# Side-chain substitutions in a minibinder against a putative sterol carrier protein

An arginine stood out at the edge of the binding site, offering a charged, hydrogen-bonding side chain beside a stretch of nonpolar surface. It belonged to the target, a putative sterol carrier protein from the TACK group of archaea, which was paired with a helical minibinder of 74 residues. Nothing was measured experimentally: all structures and effects on binding were predicted by computation.

Target sequence: MDFELLRKTFLEVVEKAKAKIGDEMKTWNRAFQFILDDGTEFYVEIKNGEVTVQQGRHPSPVATLSTDSNTLEKILQGELDAMAAFIRGKMKITGNVLETIKLRKILEAAKD

Starting binder sequence: MTEEERRLLLIVGYSAVIRQLAHQGGANAARLERLKRRIAARYTDEEFDRARPLLSRYNLAELRERGFDFDEFQ

Folding the sequences together gives this model.
Amino acid sequence: MDFELLRKTFLEVVEKAKAKIGDEMKTWNRAFQFILDDGTEFYVEIKNGEVTVQQGRHPSPVATLSTDSNTLEKILQGELDAMAAFIRGKMKITGNVLETIKLRKILEAAKD
Amino acid sequence: MTEEERRLLLIVGYSAVIRQLAHQGGANAARLERLKRRIAARYTDEEFDRARPLLSRYNLAELRERGFDFDEFQ
């Protein structure tokens, strides 16, 4: 997967979400690690509502999400529900699973 | 309440149970995997999509007060 395209897509979703839940996001300070099937590793960091997407490994992520590139693309495009992916084993989550609700809120707020 | 609405709220409740079991980890791993398998077999991807906006509107306590029970797959 092209990381720069993935990063751009993720940040576009975040910008859409900020229109609806930006104030709530300002209370969030969390980092989420992603590991994809093609070897891509990146993390999403939320600091006082500002989101960055960086290649590599975060030293202390609250949760780690493992999935394949196609599954992540479908989730970001709104074509696949993230909870369904988790329940069916297409996405695996370790660490604080409850904190990944923040990522779900971003995805839901970004839907038009 | 329609039968479709009831099925969607069951998905919401079981999703919440699954998240709690996943957070607890450890000794609940077998229960978690069993529940995930049963829920994945019971409901379609389309039903999960329709339940998605309801996931933030209800919590387990509210659903139980309405008579829902999430113990079927224990």
């Amino acid at each position: 997967m092209d990381f720069e395209l993935l990063r751009k897509t993720f940040l576009e979703v975040v910008e859409k979400a900020k229109a609806k839940i930006g104030d709530e996001m300002k209370t969030w300070n969390r980092a989420f690690q992603f590991i994809l099937d093609d070897g891509t590793e990146f993390y999403v960091e939320i600091k006082n509502g500002e989101v960055t997407v960086q290649q590599g490994r975060h030293p202390s992520p609250v949760a780690t999400l493992s999935t394949d590139s196609n599954t992540l693309e479908k989730i970001l495009q709104g074509e696949l529900d993230a909870m369904a992916a988790f329940i069916r084993g297409k996405m695996k989550i370790t660490g604080n699973v409850l904190e990944t609700i923040k990522l779900r809120k971003i995805l839901e707020a970004a839907k038009d | 309440m329609t039968e479709e609405e009831r099925r969607l709220l069951l998905i919401v409740g079981y999703s919440a149970v699954i998240r709690q079991l996943a957070h607890q980890g450890g000794a609940n791993a077998a229960r978690l995997e069993r529940l995930k398998r049963r829920i994945a077999a019971r409901y379609t991807d389309e039903e999960f999509d329709r339940a998605r906006p309801l996931l933030s509107r209800y919590n387990l306590a509210e659903l139980r007060e309405r008579g829902f029970d999430f113990d079927e797959f224990q």

In the starting model, binder helix 1 lay across the target's nonpolar M83, F86, I87, V97, L98 and I101. Helix 2 and the following loop met the arginine, target R88, while helix 3 reached a charged area comprising target D81, R104, E108 and K111. Each mutant was made from, and compared with, the current lead, meaning the best design up to that point.

## 1. D45M and R52Y

The double substitution D45M and R52Y was disfavored by the calculation, and the starting design remained the lead. Binder D45 had formed a salt bridge with target R88, and binder R52 had paired with target D81 and E108. Neutral replacements could not preserve these pairings, but the mutant was not placed reliably, and neither substitution could be blamed alone.

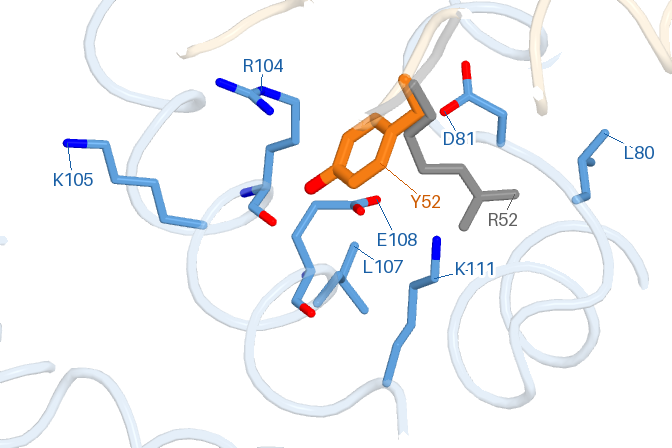
R52Y, overlaid on the earlier design's pose, with the old side chain in gray, the new one in orange and target residues including D81, E108 and K111 in blue. These views use one predicted model apiece and draw its polar contacts as dashes; only those that persist from model to model count as bonds in the text.

## 2. H23I

H23I left predicted binding essentially unchanged and was not retained. Both histidine and isoleucine rested against target L98 from helix 1, suggesting that this contact did not require an imidazole ring. A salt bridge also appeared between binder D45 and target K90, without an overall benefit.

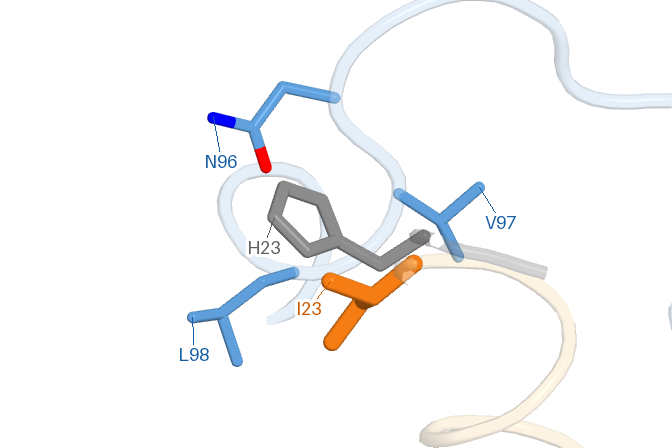
H23I beside target N96, V97 and L98.

## 3. D45T

The calculation was indifferent to D45T, so the lead kept its aspartate. Threonine gave up the salt bridge from helix 3 to target R88 and only grazed that residue and target L80. The ion pair therefore seemed dispensable, as is common where water competes for surface charges.

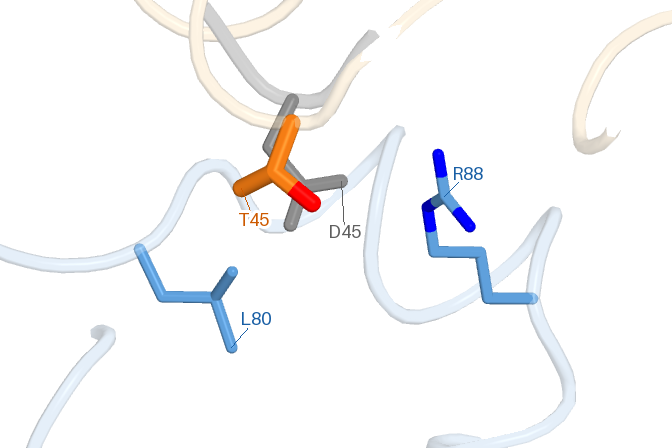
D45T with target L80 and R88.

## 4. A40M

A40M was predicted to weaken binding and was set aside. In helix 2, the alanine had sat against target R88 and hydrogen-bonded to it through the binder backbone. Such a close approach may have left little room for methionine, although the mutant gave no dependable pose in which to check this.

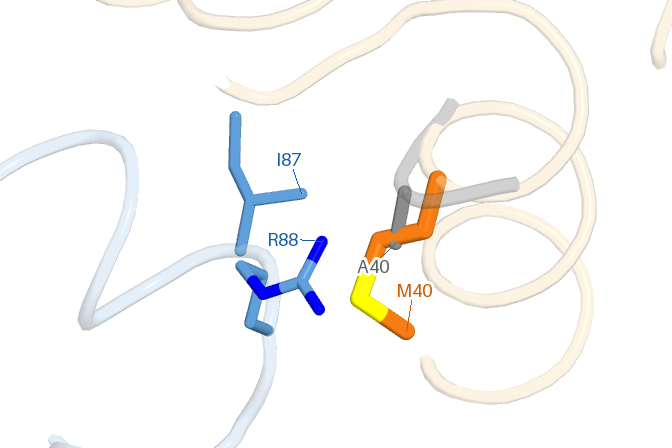
A40M next to target I87 and R88.

## 5. A22L

A22L was neither favored nor disfavored, and the current lead stood. The alanine, in helix 1, had touched target F86 and V97. Leucine offered more nonpolar surface to these residues, but its placement was uncertain, so the result did not establish that the larger side chain fitted.

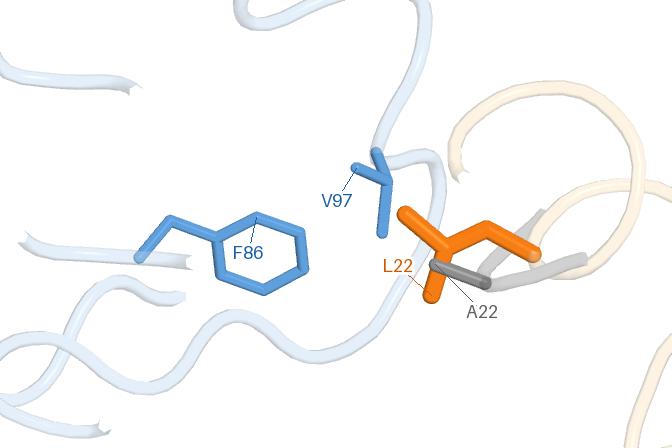
A22L superimposed on the earlier design's pose, with target F86 and V97.

## 6. I18F

The calculation disfavored I18F, which was discarded. Binder I18 had nestled against target F86 and I87 from helix 1. Because phenylalanine is also hydrophobic, the size or shape of its rigid ring was a plausible cause, though the new contacts could not be assigned with confidence.

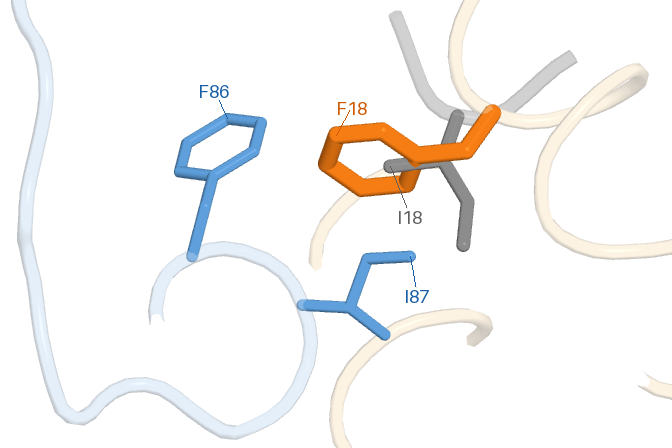
I18F facing target F86 and I87.

## 7. I18E

Weaker binding was also predicted for I18E, and isoleucine stayed. No trustworthy arrangement emerged, but a carboxylate beside target F86 and I87 would presumably lose hydration without finding a partner. Together, the substitutions at this position suggested a preference for a nonpolar side chain of moderate size.

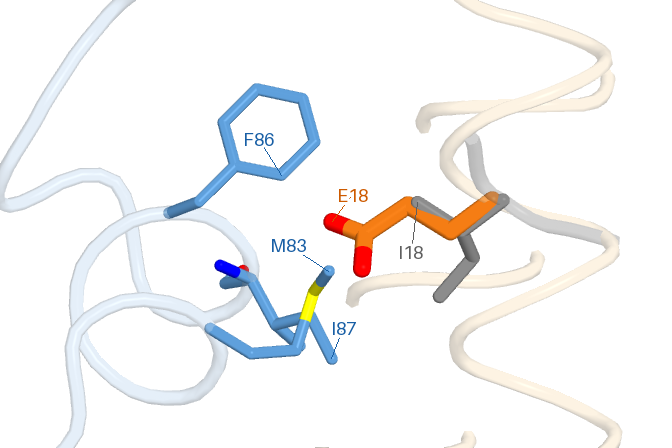
E18 of the I18E mutant, laid onto the earlier design's pose near target M83, F86 and I87.

## 8. R19H and L55H

R19H combined with L55H was strongly favored by the calculation, and this mutant became the current lead. In helix 1, R19 had lain against target M83, L98 and I101, with its positive charge near that of target R104. H19 instead contacted target M83 and F86, while H55 in helix 3 kept the leucine's contact with target R104. Binder F48 also reached target R88, and binder K36 lost its hydrogen bond to the backbone of target F86.

Since histidine is mostly neutral, relief of charge repulsion was a reasonable explanation. The substitutions were not tested separately, however, so the gain belonged to the pair.

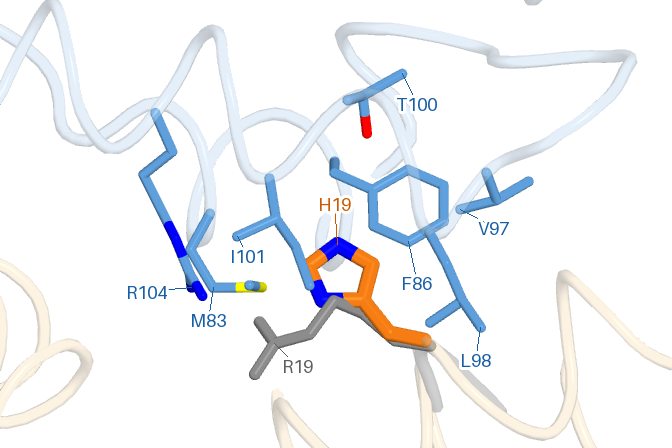
R19H among target M83, F86, L98, I101 and R104.

## 9. R52W

R52W was predicted to weaken binding greatly and was rejected. The arginine had formed a salt bridge with target D81, despite lying near the like charge of target K111. Tryptophan spread over target L80, D81, L107 and K111, while binder H19 shifted from target F86 to L98. The broader contact did not help, perhaps because a bulky ring suited this charged area poorly.

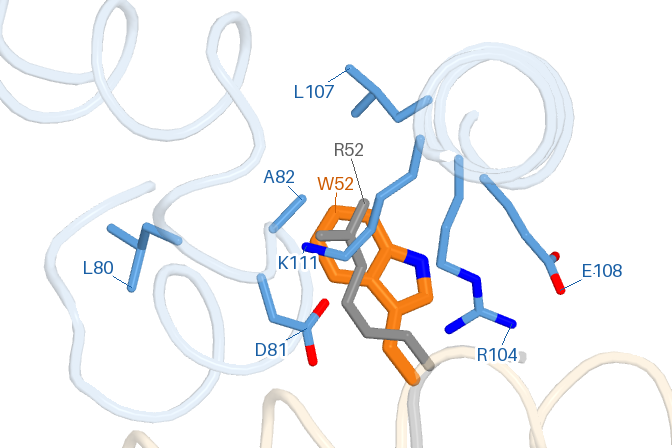
R52W with target L80, D81, L107 and K111.

## 10. R52E

The charge reversal R52E was heavily disfavored, leaving the lead unchanged. Glutamate could have turned the attraction to target D81 into repulsion. Positive target residues were also nearby, however, and without a reliable model of the complex, charge remained only a tentative explanation.

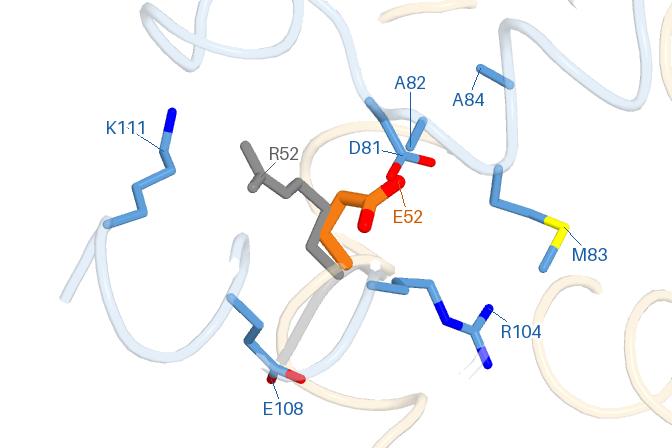
R52E overlaid on the earlier design's pose, near target D81, R104, E108 and K111.

## 11. A40D

A large loss of predicted binding followed A40D, which was not kept. Aspartate contacted target R88 and formed a salt bridge with it, but the alanine's backbone hydrogen bond to that residue disappeared. New contacts from binder H19, H23 and K36 to target V97, N96 and F86, respectively, did not compensate. As with methionine, the larger side chain may have disturbed a close backbone approach, here despite its complementary charge.

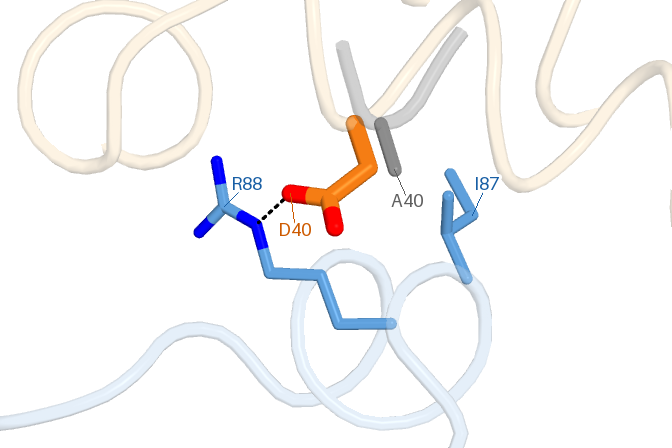
A40D beside target I87 and R88.

## 12. L54H

L54H was disfavored by the calculation and dropped. Neither residue at this helix 3 position touched the target consistently, and binder H19 gained a contact with target I101, so the interface did not explain the result. Leucine may have mattered to the binder's own fold.

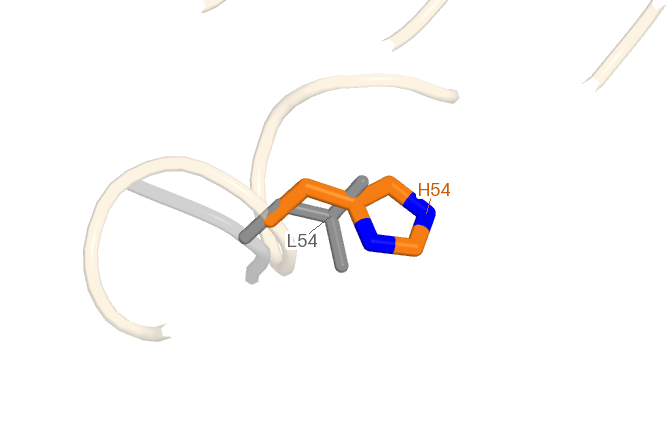
L54H, with no target residue near enough to be drawn.

## 13. A40V and H55D

Together, A40V and H55D were predicted to weaken binding severely, and neither was carried forward. In the lead, the A40 backbone had bonded to target R88, and H55 had leaned on target R104. The mutant's position on the target was unresolved. Branched valine might have crowded the first site, and aspartate is a poor helix former, but their effects could not be separated.

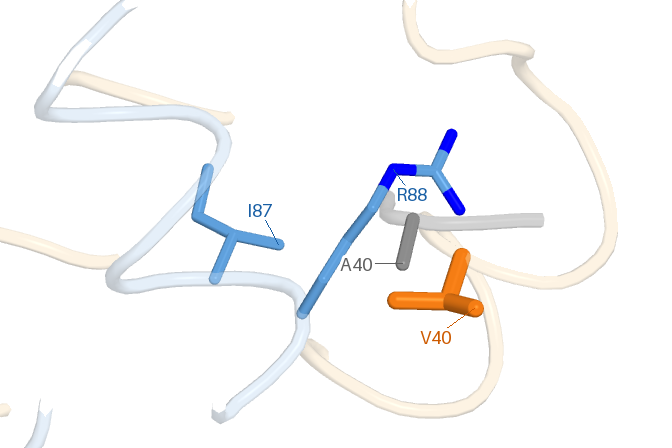
A40V near target I87 and R88.

## 14. H19A

H19A made no appreciable difference to predicted binding, so histidine remained. Whereas H19 had pressed against target M83 and F86, alanine only brushed target V97 and L98. That the ring could be removed so cheaply suggested that it contributed little net benefit on this nonpolar surface.

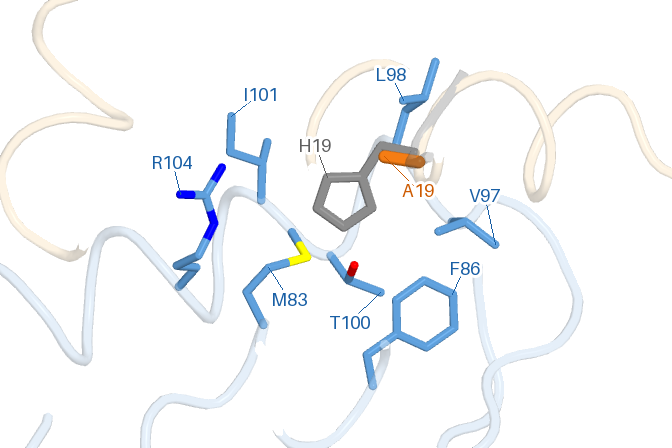
H19A amid target M83, F86, V97 and L98.

## 15. D49N

D49N was predicted to strengthen binding and was adopted into the current lead. The aspartate in helix 3 had formed a salt bridge with target K111, whereas asparagine hydrogen-bonded to the backbone of target loop residues E79 and D81. An amide can donate hydrogen bonds, unlike a carboxylate, and its neutrality probably suited this acidic loop.

Elsewhere, binder F48 gained contact with target D81, and binder R52 lost its salt bridge to that residue. Binder H19 exchanged target F86 for L98 and I101.

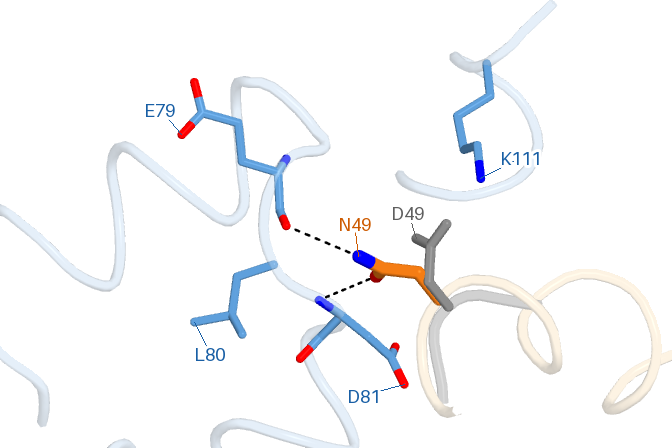
D49N with target E79, L80, D81 and K111.

## 16. H19L

The calculation favored H19L, and the mutant took over as the current lead. In this comparison, H19 had contacted target V97, L98 and I101 and hydrogen-bonded to the V97 backbone. Leucine settled against target M83, F86 and I101, where a fully nonpolar side chain apparently outweighed the lost hydrogen bond. Meanwhile, target E108 lost a salt bridge with binder R52 and gained a hydrogen bond from binder S56.

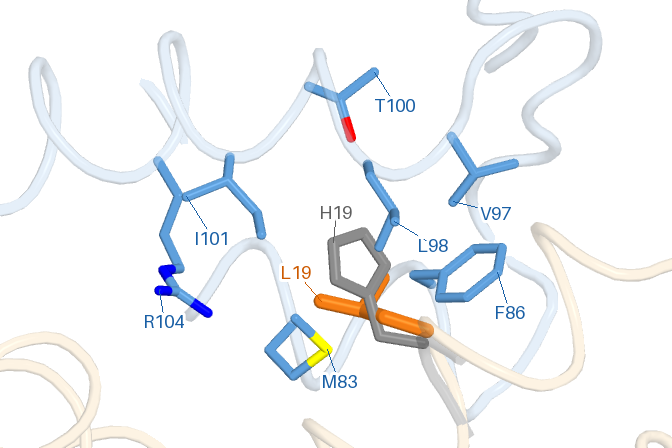
H19L among target M83, F86, V97, L98 and I101.

## 17. F48M

Predicted binding weakened with F48M, so phenylalanine was retained. From helix 3, its ring had spanned target D81, A84, I87 and R88, of which methionine kept only A84 and I87. Binder I18 and D45 gained contacts with target M83 and R88, respectively, but these seemingly could not replace the broad aromatic face.

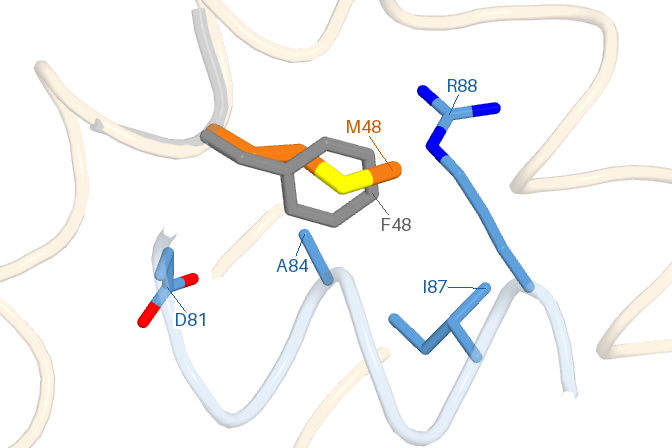
F48M against target D81, A84, I87 and R88.

## 18. R52D

R52D was roughly neutral in the calculation and did not displace the lead. In this lead's model, R52 touched target G78, hydrogen-bonded to its backbone and again paired with target D81, while lying near the like charge of target K111. Aspartate reversed that balance, forming salt bridges with target R104 and K111 and touching E108, but approaching the negative D81. Binder H55 gained contact with target M83, and binder S56 lost its bond to target E108.

This mixed surface could apparently accommodate either charge. The contrast with R52E might have reflected side-chain length or the intervening substitutions, particularly the removal of a neighboring negative charge by D49N.

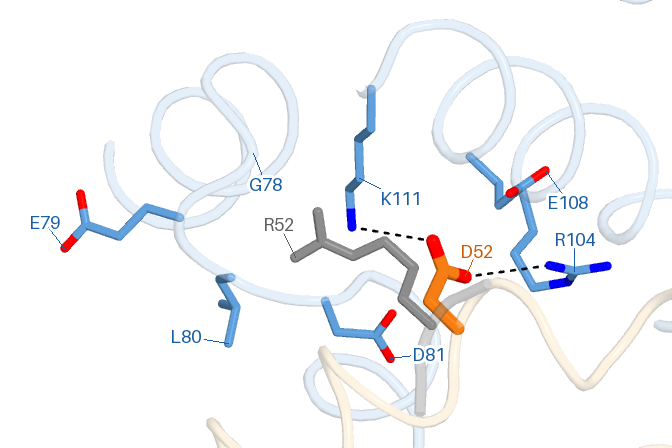
R52D with target G78, D81, R104, E108 and K111.

## The final design and the target's preferences

The best design overall was mutant 16, which differed from the start by R19L, D49N and L55H. The calculation favored it over the start by a large margin, and its interface was modelled with confidence.

Final binder sequence: MTEEERRLLLIVGYSAVILQLAHQGGANAARLERLKRRIAARYTDEEFNRARPLHSRYNLAELRERGFDFDEFQ

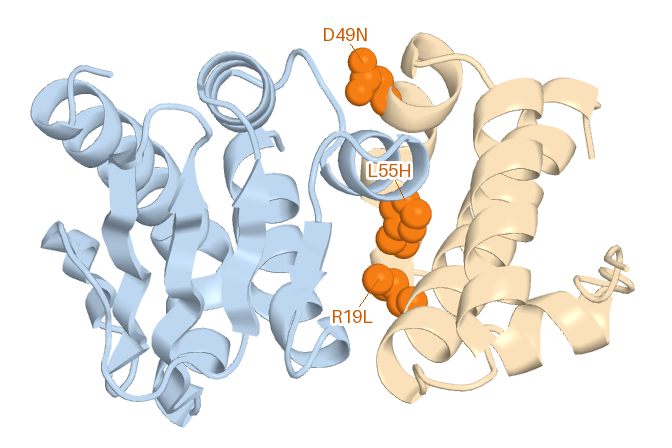
The whole final complex, with the target in pale blue, the binder in pale orange and the side chains that differ from the start as orange spheres.

On the target's hydrophobic patch around M83, F86, I87 and I101, the predictions favored medium-sized aliphatic side chains: isoleucine at binder position 18 and leucine at 19. Binder S15, A22, H23, K36 and I39 completed the cover of the nonpolar surface, and the replacements tried at 22 and 23 made little difference. Near target R88, the preferred arrangement combined a small alanine at binder position 40, backbone hydrogen bonds from binder A40 and Y43, and an aromatic ring at 48. The charge at binder position 45 appeared optional.

Along the target's charged edge, the predictions favored a neutral amide at binder position 49, with binder H55 against target R104, although that histidine was never assessed alone. Binder position 52 accepted arginine or, in the final background, aspartate. The binder changes to avoid were phenylalanine or glutamate at 18, larger residues at 40, methionine at 48, tryptophan or glutamate at 52, and histidine at 54. Overall, the predictions favored well-fitted nonpolar packing and hydrogen bonds involving the backbone more consistently than additional salt bridges.